# Reshaping a minibinder against endoribonuclease YbeY

The target, YbeY from an Actinomycetes bacterium: MTIEITNKSGELVPTESVRDLLQNSLVELKLNPECEVNLVFVDIEEMTELHIKWMDEGGPTDVLSFPMDMPAAENEAVTLGDIVIAPVVAAQQAVSAGHSIDHEIFILAAHGLLHILGYDHATADEEKVMFALQEDLVEKYQESA

The starting binder, 63 residues long: RRSLREVFAFLADWAERNGAREIARLIREGRFTLADFEALRDRFPDDPEFRRLAKELVRARER

Predicted complex (target, then binder):
Amino acid sequence: MTIEITNKSGELVPTESVRDLLQNSLVELKLNPECEVNLVFVDIEEMTELHIKWMDEGGPTDVLSFPMDMPAAENEAVTLGDIVIAPVVAAQQAVSAGHSIDHEIFILAAHGLLHILGYDHATADEEKVMFALQEDLVEKYQESA
Amino acid sequence: RRSLREVFAFLADWAERNGAREIARLIREGRFTLADFEALRDRFPDDPEFRRLAKELVRARER
């Protein structure tokens, strides 16, 4: 199993759906399906601690991404990185966005995956590319589910 | 802006210069883990170059 998911949040989360989303996303992005991704659901307290520790910013955030390796060749299986999600924050954002908590979590998982692959949204052009791909990954997963 | 590959190269060079040669080797070999990253953070919590490089790697969603 190349997708490892741990729930430390105390919340009900769609672990198997997130695993399937990430697996499908690796295939869609033409990556070796044996690439490893670790994803951890954390509570608000732990997310706040990580946000301060790594970003020097207070308060929780919805997702943090830790890239680790990039494949040198298309067929190389590597550990891409770690994704950390706070489902309580995701729930708040789902209300604001007008969609389900599970859908917001899918968006955050896809967002984290794209970050560990080196996508960014620092400019408007980068944002347009990254968010379009993020939406496509979630939509394609949901169409196949 | 730096690609992830460039940032990892800078991080490996920084780690080597600062005596973390094993971790530098792991970065260059593609075997760098979050535990190794945390070990650098714990060993060098206030190093300004490390903090800058770490912020280039670690991402939060802006909204």

The site centers on the target's W54, M55, F66, P67 and M68, a largely hydrophobic surface. The binder meets it with L4 and F8 from helix 1, F32 from a loop, L34 and F37 from helix 3, and A54, L57 and V58 around the end of helix 4. Nearby, the binder's R51 and K55 pair with the target's D56, while its tail reaches toward the target's D62, E104 and D120.

All structures and binding effects here are computed, with no experimental measurements behind them. Each design is compared with the parent sequence, meaning the best one so far.

## L34W and E62P

Swapping in L34W and E62P is predicted to weaken binding sharply. In the parent sequence, L34 sits against the target's F66, M68 and D82, and E62 in the tail rests on its H121. The design cannot be placed reliably, so neither the bulkier ring nor the stiffer tail can be singled out.

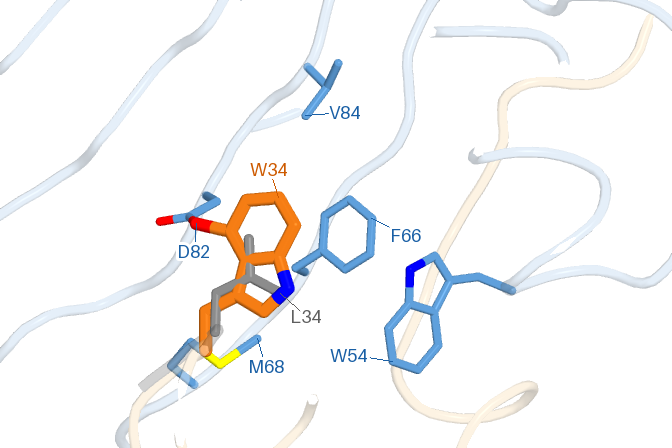
L34W near the target's F66, M68 and D82, with the old side chain gray, the new one orange and target residues blue. These views use one predicted model apiece and draw its polar contacts as dashes; the text counts only contacts that most of the models share.

## L4A and F32T

With L4A and F32T, predicted binding is greatly reduced, and the binding mode is uncertain. L4 had touched the target's P67, M70 and G118, and F32 its M68. Both replacements are smaller, so lost hydrophobic contact is a plausible cause.

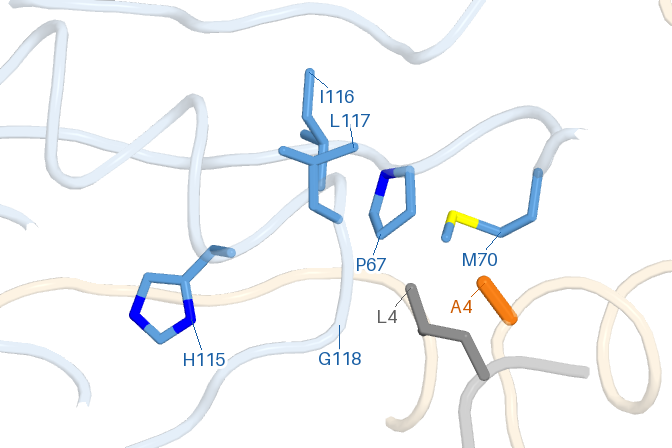
L4A near the target's P67, M70 and G118.

## F50N and R51Q

The helix 4 pair F50N and R51Q underperforms badly in silico, yielding no dependable complex. F50 only grazes the target's W54, but asparagine could remove support from the binder's own fold. Neutral glutamine cannot reproduce R51's salt bridge to the target's D56.

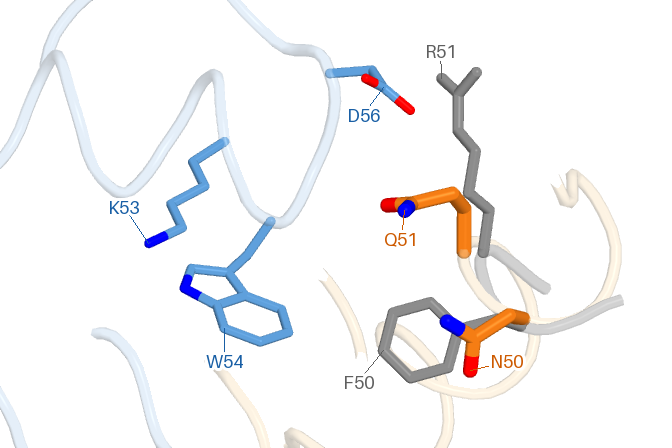
R51Q and F50N, laid onto the parent's pose, near the target's K53, W54 and D56.

## A54W and R59H

The design with A54W and R59H is expected to be a weaker binder. The new tryptophan keeps alanine's contact with the target's W54 and adds a hydrogen bond to its backbone. H59 preserves the backbone hydrogen bond to the target's S65 and the contact with H115, but loses the salt bridge to D120. Shorter and mostly neutral, histidine may cost more than the tryptophan adds.

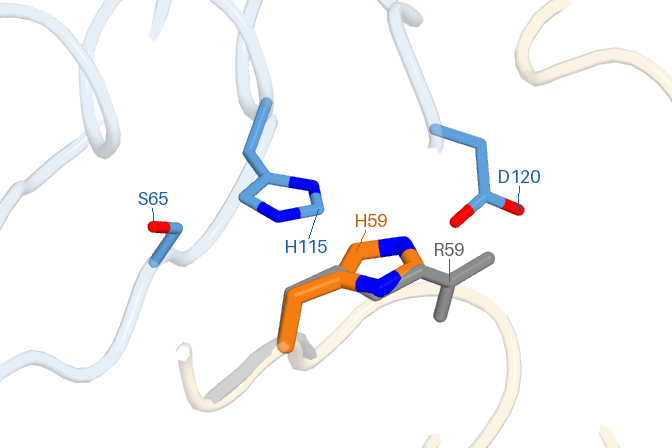
R59H beside the target's S65, H115 and D120.

## F10R, L34W, F37L and R61P

Together, F10R, L34W, F37L and R61P are predicted to weaken binding. Position 10 has no lasting target contact either way. W34 trades the target's M68 for L50 and V84, while L37 keeps W54 but loses F66 and M68.

In the tail, R61 had salt bridges to the target's D62 and E104 and a hydrogen bond to Q93. Proline only touches V63 and H111, and giving up that polar network may explain the decline.

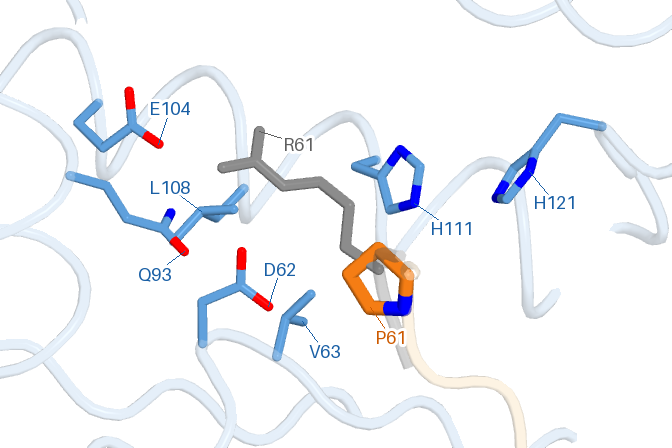
R61P among the target's D62, Q93, E104 and H111.

## L34F and L57I

Predicted binding is essentially unchanged by L34F and L57I. F34 keeps the target's F66 and D82 and exchanges M68 for W54, while I57 touches P67 just as leucine did. These look like even hydrophobic trades, and the starting binder remains the parent sequence.

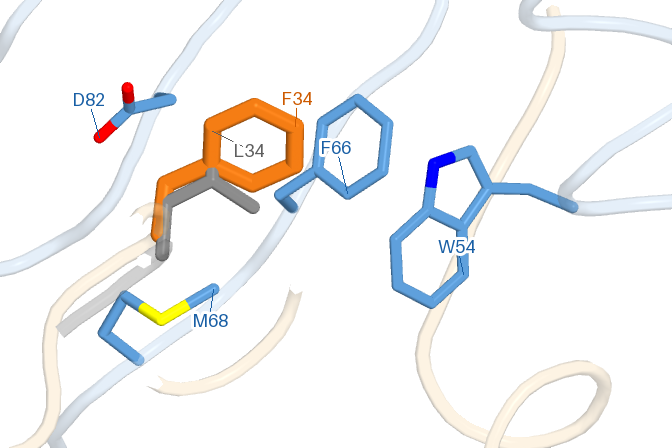
L34F beside the target's W54, F66, M68 and D82.

## A20P, L26A, R61P and E62R

Combining A20P, L26A, R61P and E62R gives what is expected to be a far weaker binder, with no trustworthy placement. A20, in a loop, and L26, in helix 2, have no stable target contacts, so their swaps might act through the fold. The tail again loses the arginine that pairs with the target's D62 and E104, and it reverses a charge beside H121.

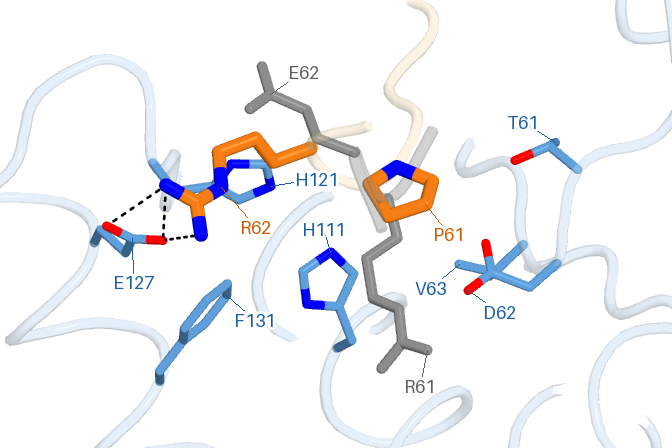
R61P and E62R near the target's D62, H111 and H121.

## F8L and F32W

The design carrying F8L and F32W outperforms in silico and becomes the parent sequence. L8 keeps the target's M68 but lets go of P67, as does the binder's L57. W32 still lies against M68 and adds a hydrogen bond to its backbone. Tryptophan offers both a broad ring and an NH donor, which may suit this spot, although the swaps are not tested separately.

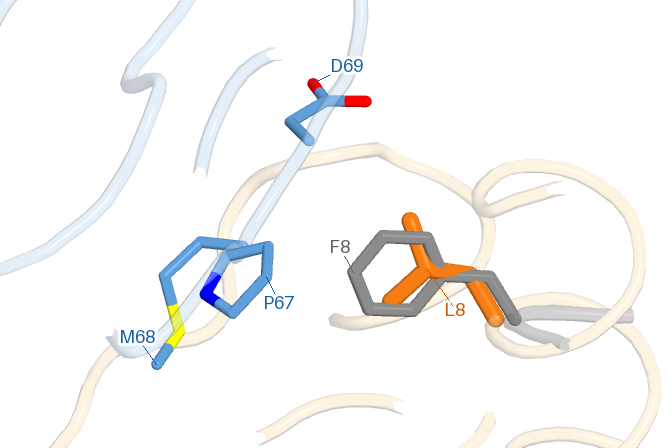
F8L beside the target's P67, M68 and D69.

## R1E and L34I

R1E and L34I leave predicted binding much reduced and the complex poorly defined. R1 has no persistent contact in the parent sequence, though a negative charge may be unwelcome near this acidic surface. Isoleucine branches closer to the backbone than leucine and might fit the target's F66, M68 and D82 less well.

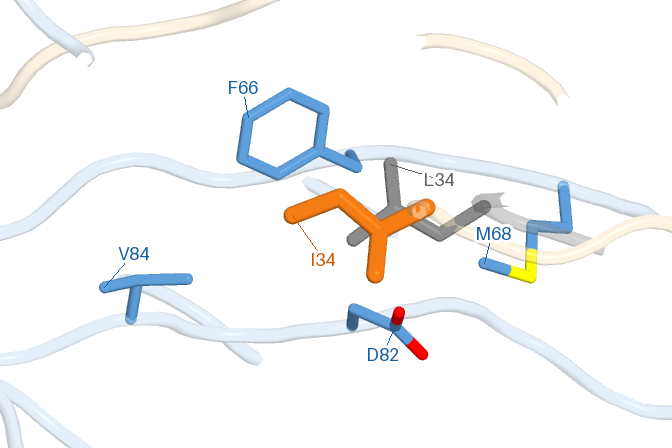
L34I near the target's F66, M68 and D82.

## E38V and K55N

A large drop in predicted binding follows E38V and K55N, with no reliable model of the interface. E38 only brushes the target's K53 and W54, whereas K55 lies along M55 and forms a salt bridge with D56. Asparagine lacks lysine's reach and charge, and both new residues are less suited to a helix.

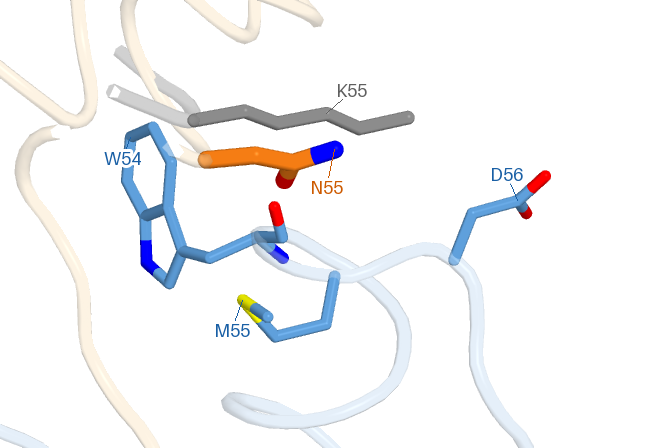
K55N near the target's W54, M55 and D56.

## L4I, L8G, E38D and R61Y

The set L4I, L8G, E38D and R61Y underperforms by a wide margin in silico, and its position on the target is unresolved. The swaps at 4 and 38 are conservative, but glycine removes the side chain touching the target's M68 and may loosen helix 1. Tyrosine cannot replace R61's salt bridges to the target's D62 and E104.

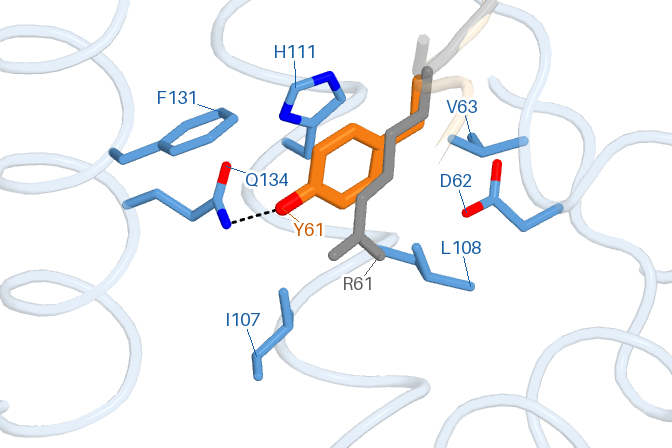
R61Y near the target's D62, L108 and H111.

## R1I and A60D

R1I with A60D is predicted to weaken binding. Position 1 still makes no regular contact. In the tail, A60 had lightly touched the target's M55, V63 and their neighbors. Aspartate gains a hydrogen bond to the target's H51 but sits close to its E57, where repulsion may outweigh the gain.

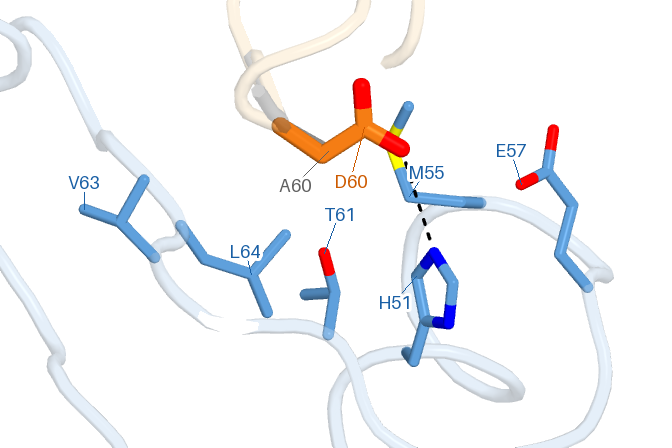
A60D among the target's H51, M55 and E57.

## A54L and L57W

Adding A54L and L57W is expected to make a much weaker binder. L54 keeps its contact with the target's W54. W57 goes well beyond leucine's light touch, meeting the target's W54, F66 and P67 and hydrogen bonding to the P67 backbone.

Elsewhere some contacts form, but the binder's L8, L34 and F37 lose the target's M68, D82 and F66, respectively. The extra bulk may be pushing the interface out of register.

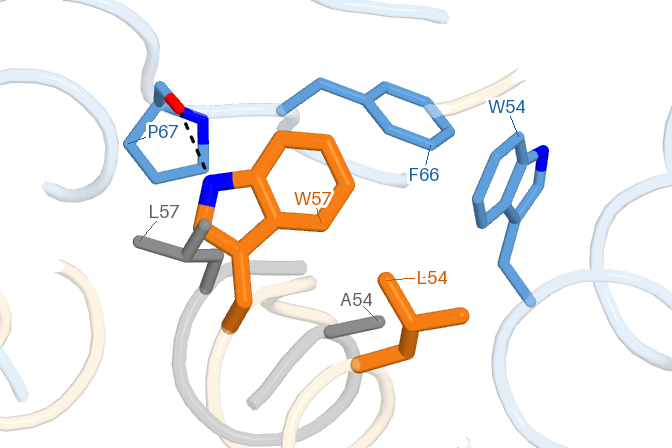
L57W and A54L against the target's W54, F66 and P67.

## L34K and F37L

With L34K and F37L, predicted binding is improved, and both swaps enter the parent sequence. Both residues lose the target's M68, with K34 retaining F66 and D82, and L37 retaining W54 and F66. The binder's E38 and F50 now reach the target's W54 and L57 regains P67, although L8 loses M68 and K55 its salt bridge.

Lysine's long chain may suit a spot between a ring and an acid, though no salt bridge to D82 appears. F37L was also part of an earlier losing design, so its own contribution is unclear.

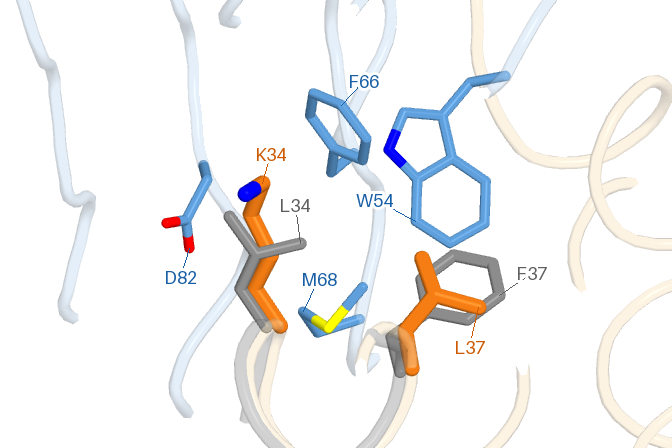
F37L and L34K beside the target's W54, F66, M68 and D82.

## L4K, G30M, A54L and V58I

The swaps L4K, G30M, A54L and V58I are predicted to weaken binding severely, leaving no credible arrangement of the complex. K4 brings charge to a position facing the target's P67 and M70. The others add bulk: at 30 near the target's D69, at 54 against W54, and at 58 against W54, M55 and F66. Either the charge or crowding could be responsible.

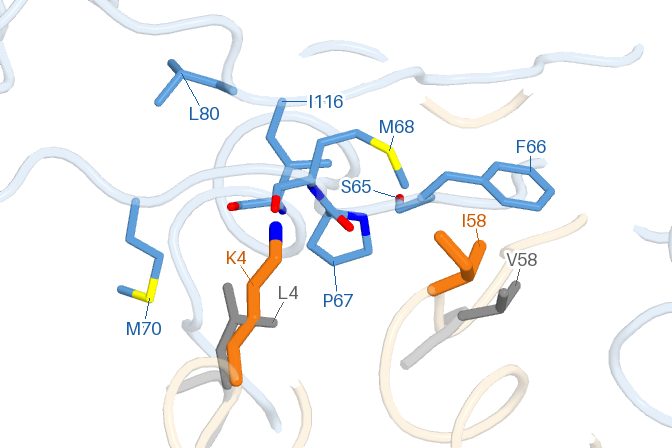
L4K and V58I, laid onto the parent's pose, near the target's F66, P67 and M70.

## F10A, G30A, T33S and E62N

The design with F10A, G30A, T33S and E62N is expected to be a stronger binder, and all four swaps are kept. A30's methyl group settles against the target's D69, which glycine only skimmed. Position 10 stays off the target, while S33 and N62 remain marginal contacts for M68 and H121.

Elsewhere, the binder's L8 reaches the target's M70, A60 meets M55, and K55 recovers its salt bridge to D56. A slightly closer overall fit could explain the gain, but no single swap can claim it.

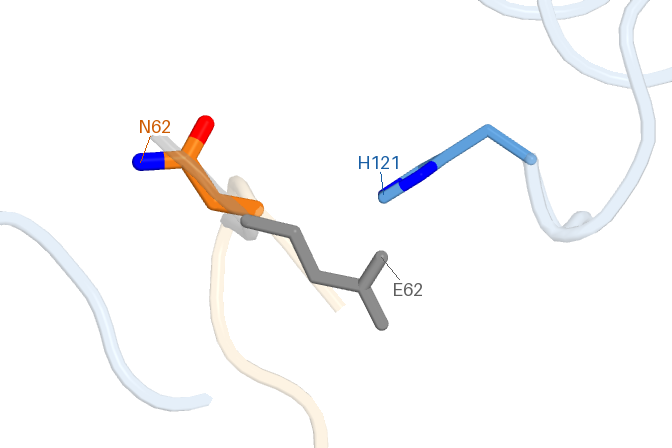
E62N beside the target's H121.

## What YbeY wants from a binder

The best design carries F8L, F10A, G30A, F32W, T33S, L34K, F37L and E62N. It far outperforms the starting binder in silico, and its interface is predicted with confidence.

The final sequence: RRSLREVLAALADWAERNGAREIARLIREARWSKADLEALRDRFPDDPEFRRLAKELVRARNR

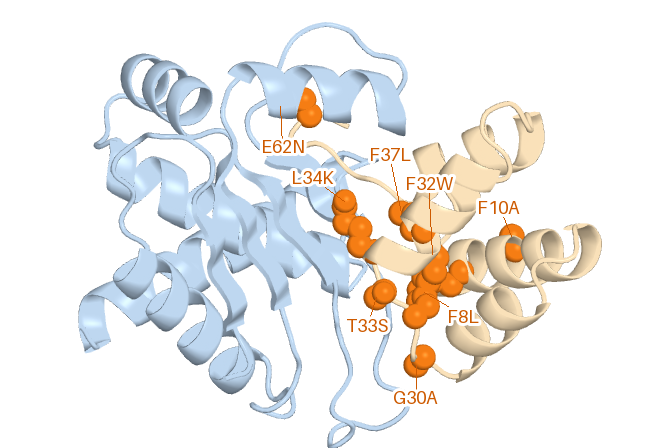
The final complex, with the target pale blue, the binder pale orange and side chains that differ from the start as orange spheres.

Since every design changes several residues, the lessons for single positions are inferences. The predictions favor moderately sized hydrophobic side chains across the target's W54, F66, P67 and M70, supplied by the binder's L4, L8, L37, L57 and V58, with a small alanine at 54. Along the target's M68 and D69, they favor alanine at 30 and a hydrogen-bonding ring at 32. Lysine fits at 34, between the target's F66 and D82.

Around that center, they favor long, positive side chains: the binder's R51 and K55 for the target's D56, R59 for D120, and R61 for D62 and E104. They argue against removing those charges, putting an acid at 60, shrinking or charging position 4, or adding bulk at 54, especially alongside a large residue at 57.